User: The target is endoribonuclease YbeY from a Dehalococcoidia bacterium.

Target sequence: MPGYTVGIRFETEPGLLDADGLASLVETVLEAEEAPDGSVVGILFTDDEGIRAYNQQYRGIDAATDVLSFEMGNDEAFAGDDANELGDIVVSLESALRQAQAHSWTLQQEVAHLVVHATLHLCGHDHEESPEAEGAMRAREERYLGPLANVHS

Starting minibinder: MNKYEENYYEARKRILVKLINRFNKLGLSEKQKEAVVDAIDKLRAHVFMIRGPVTLESMLEDLKEEGILSEEKIENFLEFRKRYLKKKAQ

Modelled complex:
Amino acid sequence: MPGYTVGIRFETEPGLLDADGLASLVETVLEAEEAPDGSVVGILFTDDEGIRAYNQQYRGIDAATDVLSFEMGNDEAFAGDDANELGDIVVSLESALRQAQAHSWTLQQEVAHLVVHATLHLCGHDHEESPEAEGAMRAREERYLGPLANVHS
Amino acid sequence: MNKYEENYYEARKRILVKLINRFNKLGLSEKQKEAVVDAIDKLRAHVFMIRGPVTLESMLEDLKEEGILSEEKIENFLEFRKRYLKKKAQ
């Protein structure tokens, strides 16, 4: 496998999350999406208060959300050999827990879904461009989440 | 500190070093310097922890103490950033 690096930090209690499993999942997505060798993804796990603060500072939206992704590859200041720094993902474990309960999933399953979705955004997929882009992104998510795809509906 | 947390902080240090070095390249225009300040402030929103002990300022100090960034490069950036942010606030 290419030499991918996944950074993970918890600023809230991680619960029963398997960080090794999440890192391996991100690496699997990066490899299948042919991300450049040496690509780096960072993940910050926080709570609703934390992600609200990040959302306000980054997007000017004073509201909690479940996940934020911060793409670095399109910023002029990162031009040159910065392709290795794909970006960062911020997840609220409070939101993820509520969504897991609503989906009848474990916390790990919900977080895996959010992280795959955000990783695909960092790889340049954007489901908001068209219905075709939404469908393609959902199909990729189903491929990577395999066992979890059967619990979506 | 486990390996994933180390990866997290090392990636942020690496990005910051690249941006500070770019800021200090000869021949940058005022607009190019402003763009680097804006990129670093964007990093504060999603790379540096708002709620944690690691801030932009603490990381710059660590990089200075480790000898990775010179005091001069850091001061050039901070002085420019101060003026730029004041101008933006007007």
């Amino acid at each position: 496998m290419p030499g991918y690096t996944v950074g993970i930090r918890f600023e809230t209690e991680p619960g029963l999350l398997d960080a090794d499993g999440l890192a391996s999942l991100v690496e699997t997505v990066l490899e299948a999406e042919e991300a450049p060798d040496g690509s780096v993804v960072g993940i910050l796990f926080t709570d609703d208060e934390g992600i609200r603060a990040y959302n306000q500072q980054y997007r000017g939206i004073d509201a909690a959300t479940d996940v934020l992704s911060f793409e670095m590859g399109n910023d002029e200041a990162f031009a040159g050999d910065d392709a290795n720094e794909l970006g960062d993902i911020v997840v609220s474990l409070e939101s993820a827990l509520r969504q897991a309960q609503a989906h009848s999933w474990t916390l790990q399953q919900e977080v895996a879904h959010l992280v795959v979705h955000a990783t695909l955004h960092l790889c340049g997929h954007d489901h908001e461009e068209s219905p075709e882009a939404e469908g393609a992104m959902r199909a990729r998510e189903e491929r990577y989440l395999g066992p979890l795809a059967n619990v979506h509906s | 500190m486990n390996k994933y947390e180390e990866n997290y902080y090392e990636a942020r240090k690496r990005i910051l070093v690249k941006l500070i070095n770019r800021f200090n390249k000869l021949g940058l225009s005022e607009k190019q310097k402003e763009a680097v300040v804006d990129a670093i402030d964007k990093l504060r929103a999603h790379v540096f922890m708002i709620r944690g002990p690691v801030t932009l300022e603490s990381m710059l100090e660590d990089l200075k103490e480790e000898g990775i960034l010179s005091e001069e490069k850091i001061e050039n950036f901070l002085e420019f950033r101060k003026r730029y942010l004041k101008k933006k606030a007007q």

All structures and binding effects here are computed predictions, untested by experiment.

What does N7E do in the binder's first helix?

Expert: It is predicted to boost binding and becomes the baseline. Asn7 lies against target Thr5 and hydrogen-bonds to the Val6 backbone, whereas Glu7 only grazes Thr5. The binder shifts: its Tyr4 and Glu5 lose backbone hydrogen bonds to target Ile8, while its Asn2 gains a bond to that backbone. The benefit may come from this repositioning.

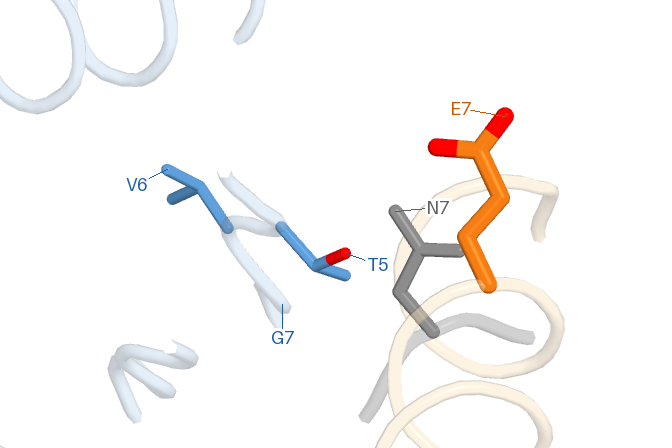
N7E beside target Thr5, Val6 and Gly7, with the old side chain gray, the new one orange and the target blue. Dashes in these pictures mark polar contacts in a single prediction; the description keeps to bonds found in a majority of the models.

User: What about Y8I, next door?

Expert: Predicted affinity is lower, so Tyr8 stays. The tyrosine covers target Gly7, Val40 and Gly42 and hydrogen-bonds to Asp88; isoleucine reaches only Gly7 and Val40. Glycines leave a strand's surface exposed, which probably suits a flat ring better than a short, branched chain.

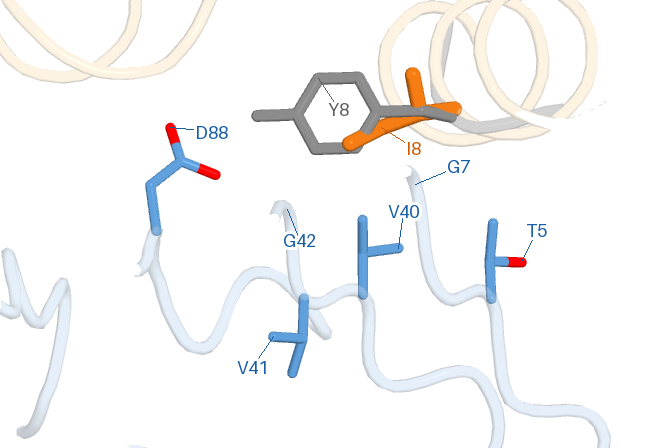
Y8I with target Gly7, Val40, Gly42 and Asp88.

User: And R12F, a turn further along?

Expert: This design is much less likely to bind, by the model, and is dropped. Arg12 touches target Val40 and Met72 and forms a salt bridge with Asp88. Phenylalanine has no charge to offer the aspartate and finds no lasting contact.

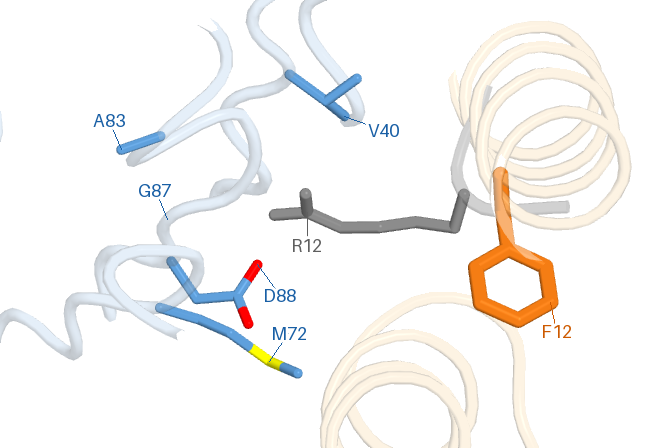
R12F near target Val40, Met72 and Asp88.

User: How do E5Q and V17A fare together in the first helix?

Expert: Predicted affinity is much higher, and both enter the baseline. Gln5 rests against target Arg9 as Glu5 does, and position 17 has no stable target contact either way. Binder Met49 gains contact with target Leu44, but these contacts hardly explain so large a gain, and this design cannot separate the substitutions.

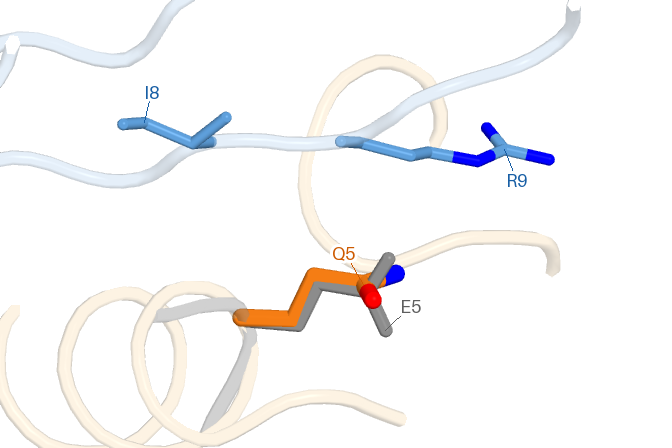
E5Q beside target Ile8 and Arg9.

User: Suppose Y8I is paired with H46Y in the second helix?

Expert: The result is expected to be a much weaker binder, and neither is kept. Binder Tyr8 and His46 each hydrogen-bond to target Asp88, and both bonds disappear. The new Tyr46 still touches target Phe70, Met72 and Asp88, while the isoleucine gives up target Val41 and Gly42. Covering a carboxylate while removing its partners is plausibly costly.

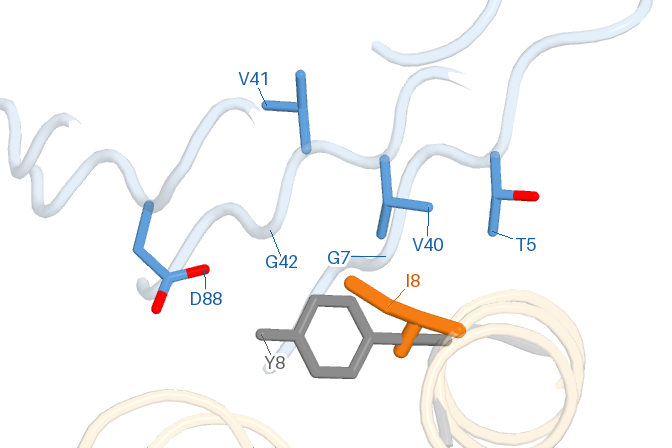
Y8I against target Gly7, Val40, Val41, Gly42 and Asp88.

User: What about Y4L and M49V, one in each of those helices?

Expert: They are predicted to diminish binding sharply, so the baseline holds. Leu4 loses the tyrosine's hydrogen bonds to target Asp20 and its contact with Ala19. Val49 keeps the backbone bond to target Arg9 and touches Tyr54 and Tyr58, but lacks methionine's reach to Leu44, Phe70, Asp88 and Val90. Either loss could matter.

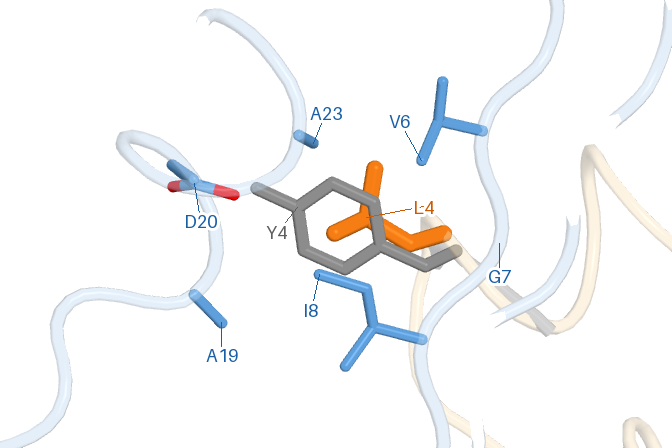
Y4L with target Ile8, Ala19, Asp20 and Ala23.

User: What if Q5E restores the original glutamate?

Expert: Predicted affinity is much lower, so Gln5 stays. Because Ala17 remains, this isolates position 5 and suggests that glutamine drives the earlier gain. Glu5 actually adds a salt bridge to target Arg9, while binder Tyr8 loses packing with target Asp88 and binder His46 with target Phe70. Extra negative charge may be unwelcome on this acidic target, though the local contacts do not establish that.

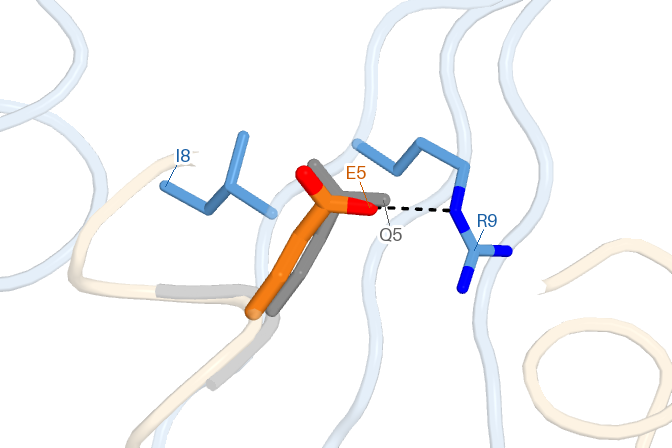
Q5E next to target Ile8 and Arg9.

User: What happens with H46V and I50L in the second helix?

Expert: By the model, this design is far less likely to bind, and it is set aside. In the baseline, His46 hydrogen-bonds to target Asp88, and Ile50 fits against target Gly7, Gly42, Ile43, Leu44 and Asp88. The variant cannot be placed reliably, so its contacts are unknown, as is each substitution's share of the loss.

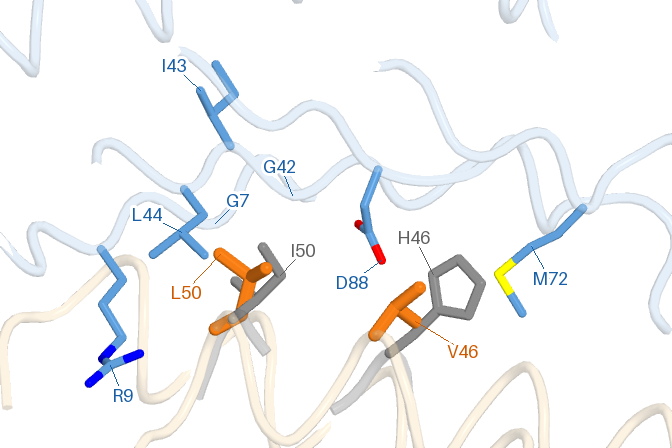
H46V and I50L with target Gly42, Leu44, Met72 and Asp88.

User: And A11L with R12Q in the first helix?

Expert: The pair is predicted to diminish binding greatly and is not kept. Leu11 retains alanine's contacts with target Thr5 and Val40 and adds Ala83. Gln12 replaces arginine's salt bridges to target Glu85 and Asp88 with a hydrogen bond to Glu85, and binder Tyr8 loses its Asp88 bond too. Alongside R12F, this suggests a need for positive charge here, although Leu11 may contribute.

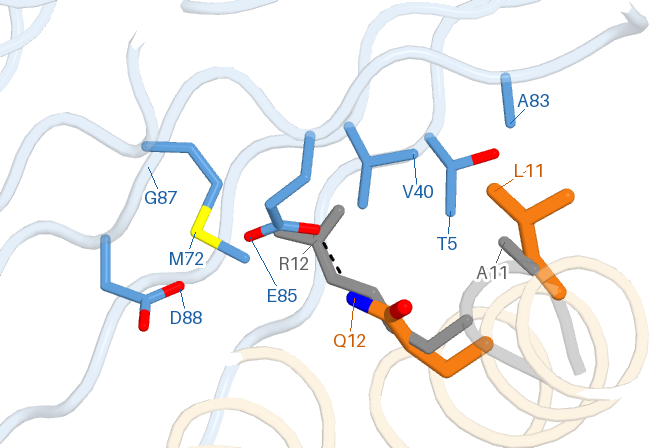
A11L and R12Q near target Thr5, Val40, Glu85 and Asp88.

User: What does P53D do in the loop after the second helix?

Expert: It is expected to give a weaker binder, so proline stays. Pro53 only brushes target Arg9, and Asp53 has no persistent contact. Binder Phe48 loses its backbone bond to Arg9, and binder Met49 loses target Leu44 and Val90. Proline's rigidity may help position that neighboring stretch.

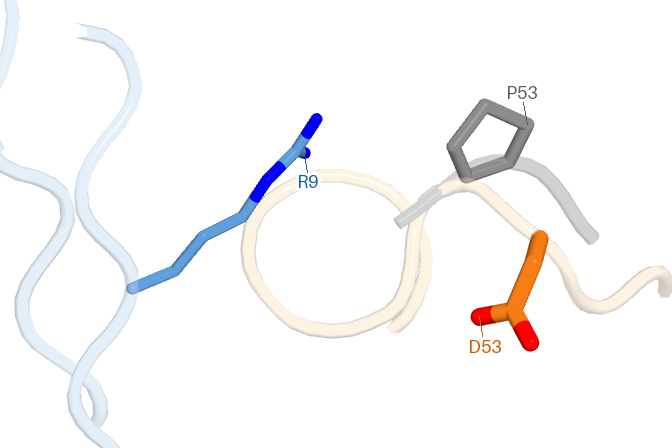
P53D near target Arg9.

User: How about A11N with M49W?

Expert: Predicted affinity is far lower, leaving the baseline unchanged. Asn11 adds a hydrogen bond to target Thr5, and Trp49 adds one to target Tyr58, but methionine's contacts with target Leu44 and Val90 vanish. Val49 loses these too, so a flexible, unbranched chain may fit best, though neither replacement is tested alone.

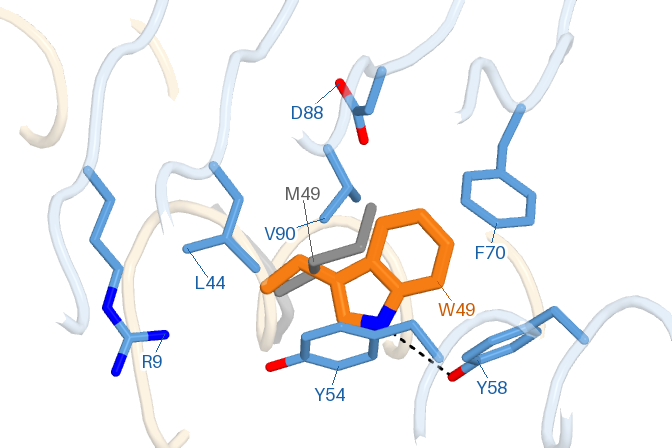
M49W among target Leu44, Tyr54, Tyr58, Phe70 and Val90.

User: What does I50V do?

Expert: Predicted affinity is about the same, and Ile50 is retained. Valine keeps target Gly7, Gly42 and Asp88 but no longer reaches Ile43 or Leu44, while binder Ala45 and Met49 pick up target Tyr58. The site seems to tolerate a smaller hydrophobic residue with the same branching near the backbone.

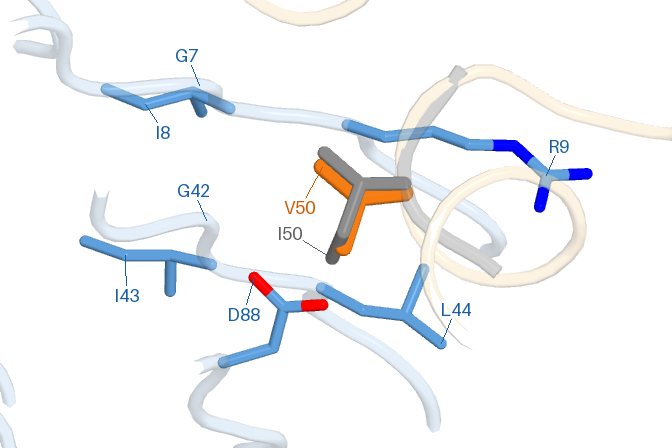
I50V with target Gly7, Gly42, Ile43, Leu44 and Asp88.

User: And L43I, also in the second helix?

Expert: The design is about as likely to bind, by the model, so Leu43 remains. Both isomers touch target Met72, and either apparently supplies enough hydrophobic surface. Binder Lys42 loses its hydrogen bond to the target's Glu71 backbone at no evident cost.

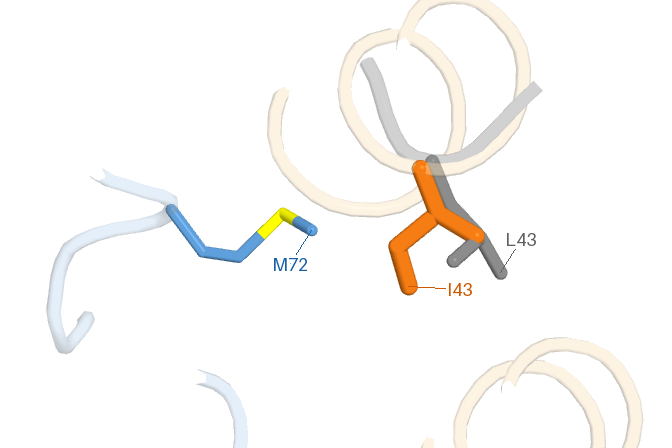
L43I beside target Met72.

User: What is the effect of Y8F?

Expert: It is predicted to diminish binding substantially, and Tyr8 stays. Phenylalanine preserves the contacts with target Gly7, Val40, Val41 and Gly42 but loses Asp88. Since only the hydroxyl is removed, this is good evidence that its hydrogen bond matters. Isoleucine lacks that bond too, so ring shape alone cannot explain the preference for tyrosine.

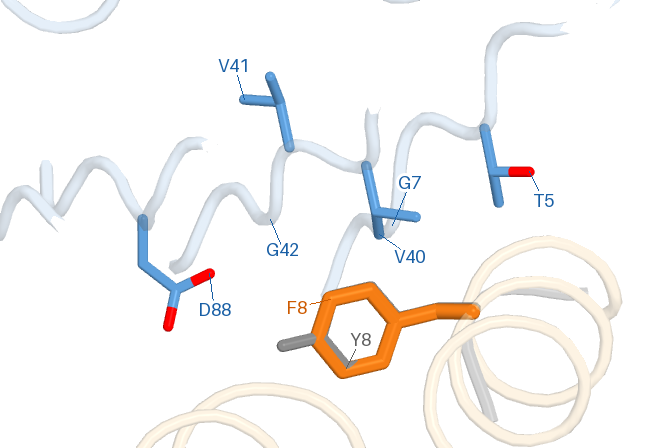
Y8F with target Gly7, Val40, Gly42 and Asp88.

User: What about K3I and Y4L at the start of the first helix?

Expert: This is expected to be a far weaker binder and is discarded. Ile3 loses lysine's salt bridge to target Asp20 and takes over part of the tyrosine's site, touching target Ile8, Ala19 and Asp20 and forming a backbone bond with Ile8. Leu4 moves to target Val6. Neither side chain can hydrogen-bond to Asp20, which may explain the drop.

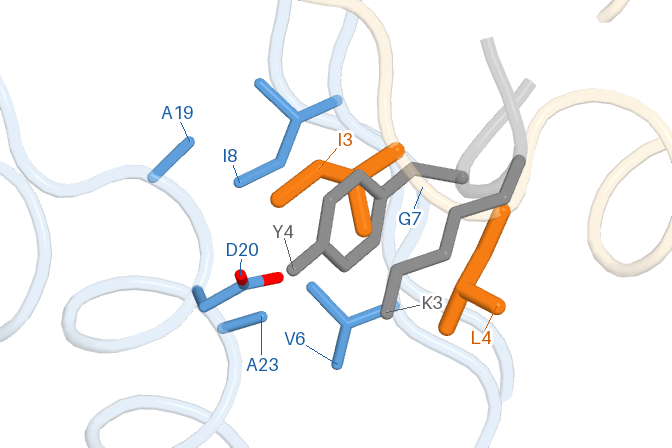
K3I and Y4L near target Val6, Ile8, Ala19 and Asp20.

User: And N2W, just before that helix, together with A11H?

Expert: The model makes this design much less likely to bind, so neither carries forward. Trp2 trades asparagine's hydrogen bond to the target's Ile8 backbone for packing against Ile8 and Ala19, while binder Tyr4 loses Ala19. His11 keeps target Val40, leaves Thr5 and bonds to Glu85. Added bulk at either position may disturb the helix's fit.

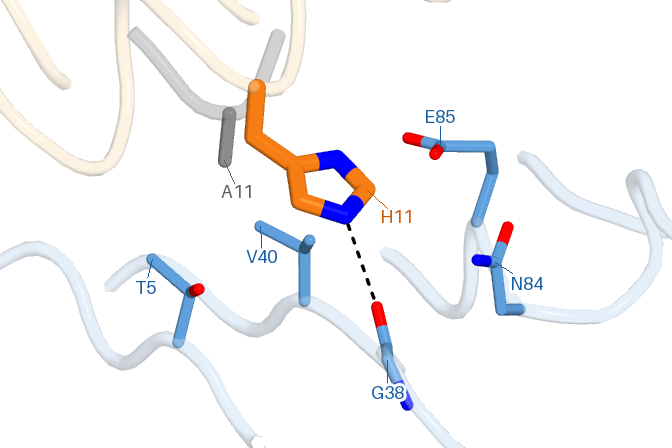
A11H with target Thr5, Val40 and Glu85.

User: What does L19H do, further down the first helix?

Expert: Predicted affinity is higher, and His19 joins the baseline. Leucine touches target Ala77 and Phe78; histidine keeps Phe78 and adds a hydrogen bond to Glu85, which loses its salt bridge to binder Arg12. Binder Lys18 and Arg22 also engage target Asp81. A small polar ring seems to suit this border between aromatic and acidic residues.

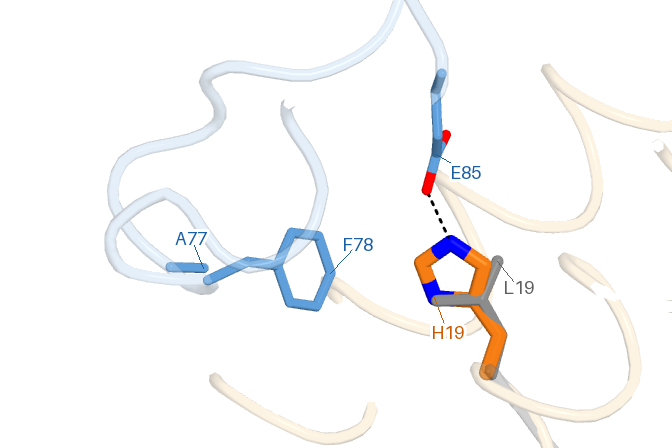
L19H beside target Ala77, Phe78 and Glu85.

User: How about Y4L with H19Y?

Expert: Together they are predicted to diminish binding strongly, and both are dropped. Tyr19 retains target Phe78 but loses the Glu85 bond. Leu4 keeps the nonpolar contacts of Tyr4 but loses target Asp20, as does binder Lys3. Lost polar pairing at either site is a plausible cause.

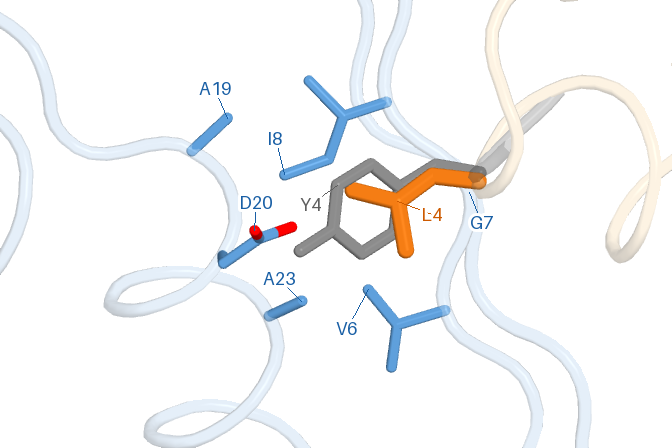
Y4L against target Gly7, Ile8, Ala19, Asp20 and Ala23.

User: Which design comes out best overall?

Expert: The one carrying E5Q, N7E, V17A and L19H is expected to be a much stronger binder than the starting design, and its interface is modeled with confidence.

Its sequence: MNKYQEEYYEARKRILAKHINRFNKLGLSEKQKEAVVDAIDKLRAHVFMIRGPVTLESMLEDLKEEGILSEEKIENFLEFRKRYLKKKAQ

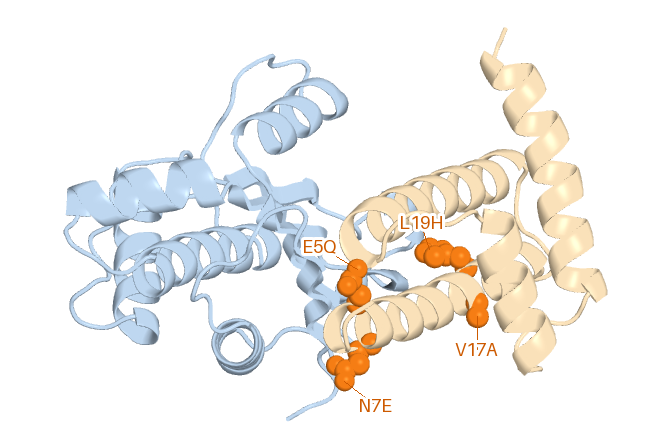
The final complex, with the target pale blue, the binder pale orange and the side chains changed from the start as orange spheres.

User: What does this target want from a binder?

Expert: The predictions favor surrounding target Asp88 with polar partners: the binder's Tyr8 hydroxyl, a positive Arg12 and probably His46. Beside them, they favor a flexible hydrophobic Met49 reaching target Leu44 and Val90, and isoleucine or valine at binder position 50 over target Gly7 and Gly42. Binder position 43 accepts leucine or isoleucine.

Toward the edges, they favor binder Lys3 and Tyr4 at target Asp20, neutral Gln5 against target Arg9, His19 between target Phe78 and Glu85, and proline at loop position 53. Support for binder Lys3, Tyr4, His46, Met49 and a small residue at position 11 is less certain, coming only from paired substitutions.

The changes to avoid, by the model, are removing the partners of target Asp88 or Asp20 and placing an acid at binder position 5 or 53. An added salt bridge or hydrogen bond does not by itself raise predicted affinity.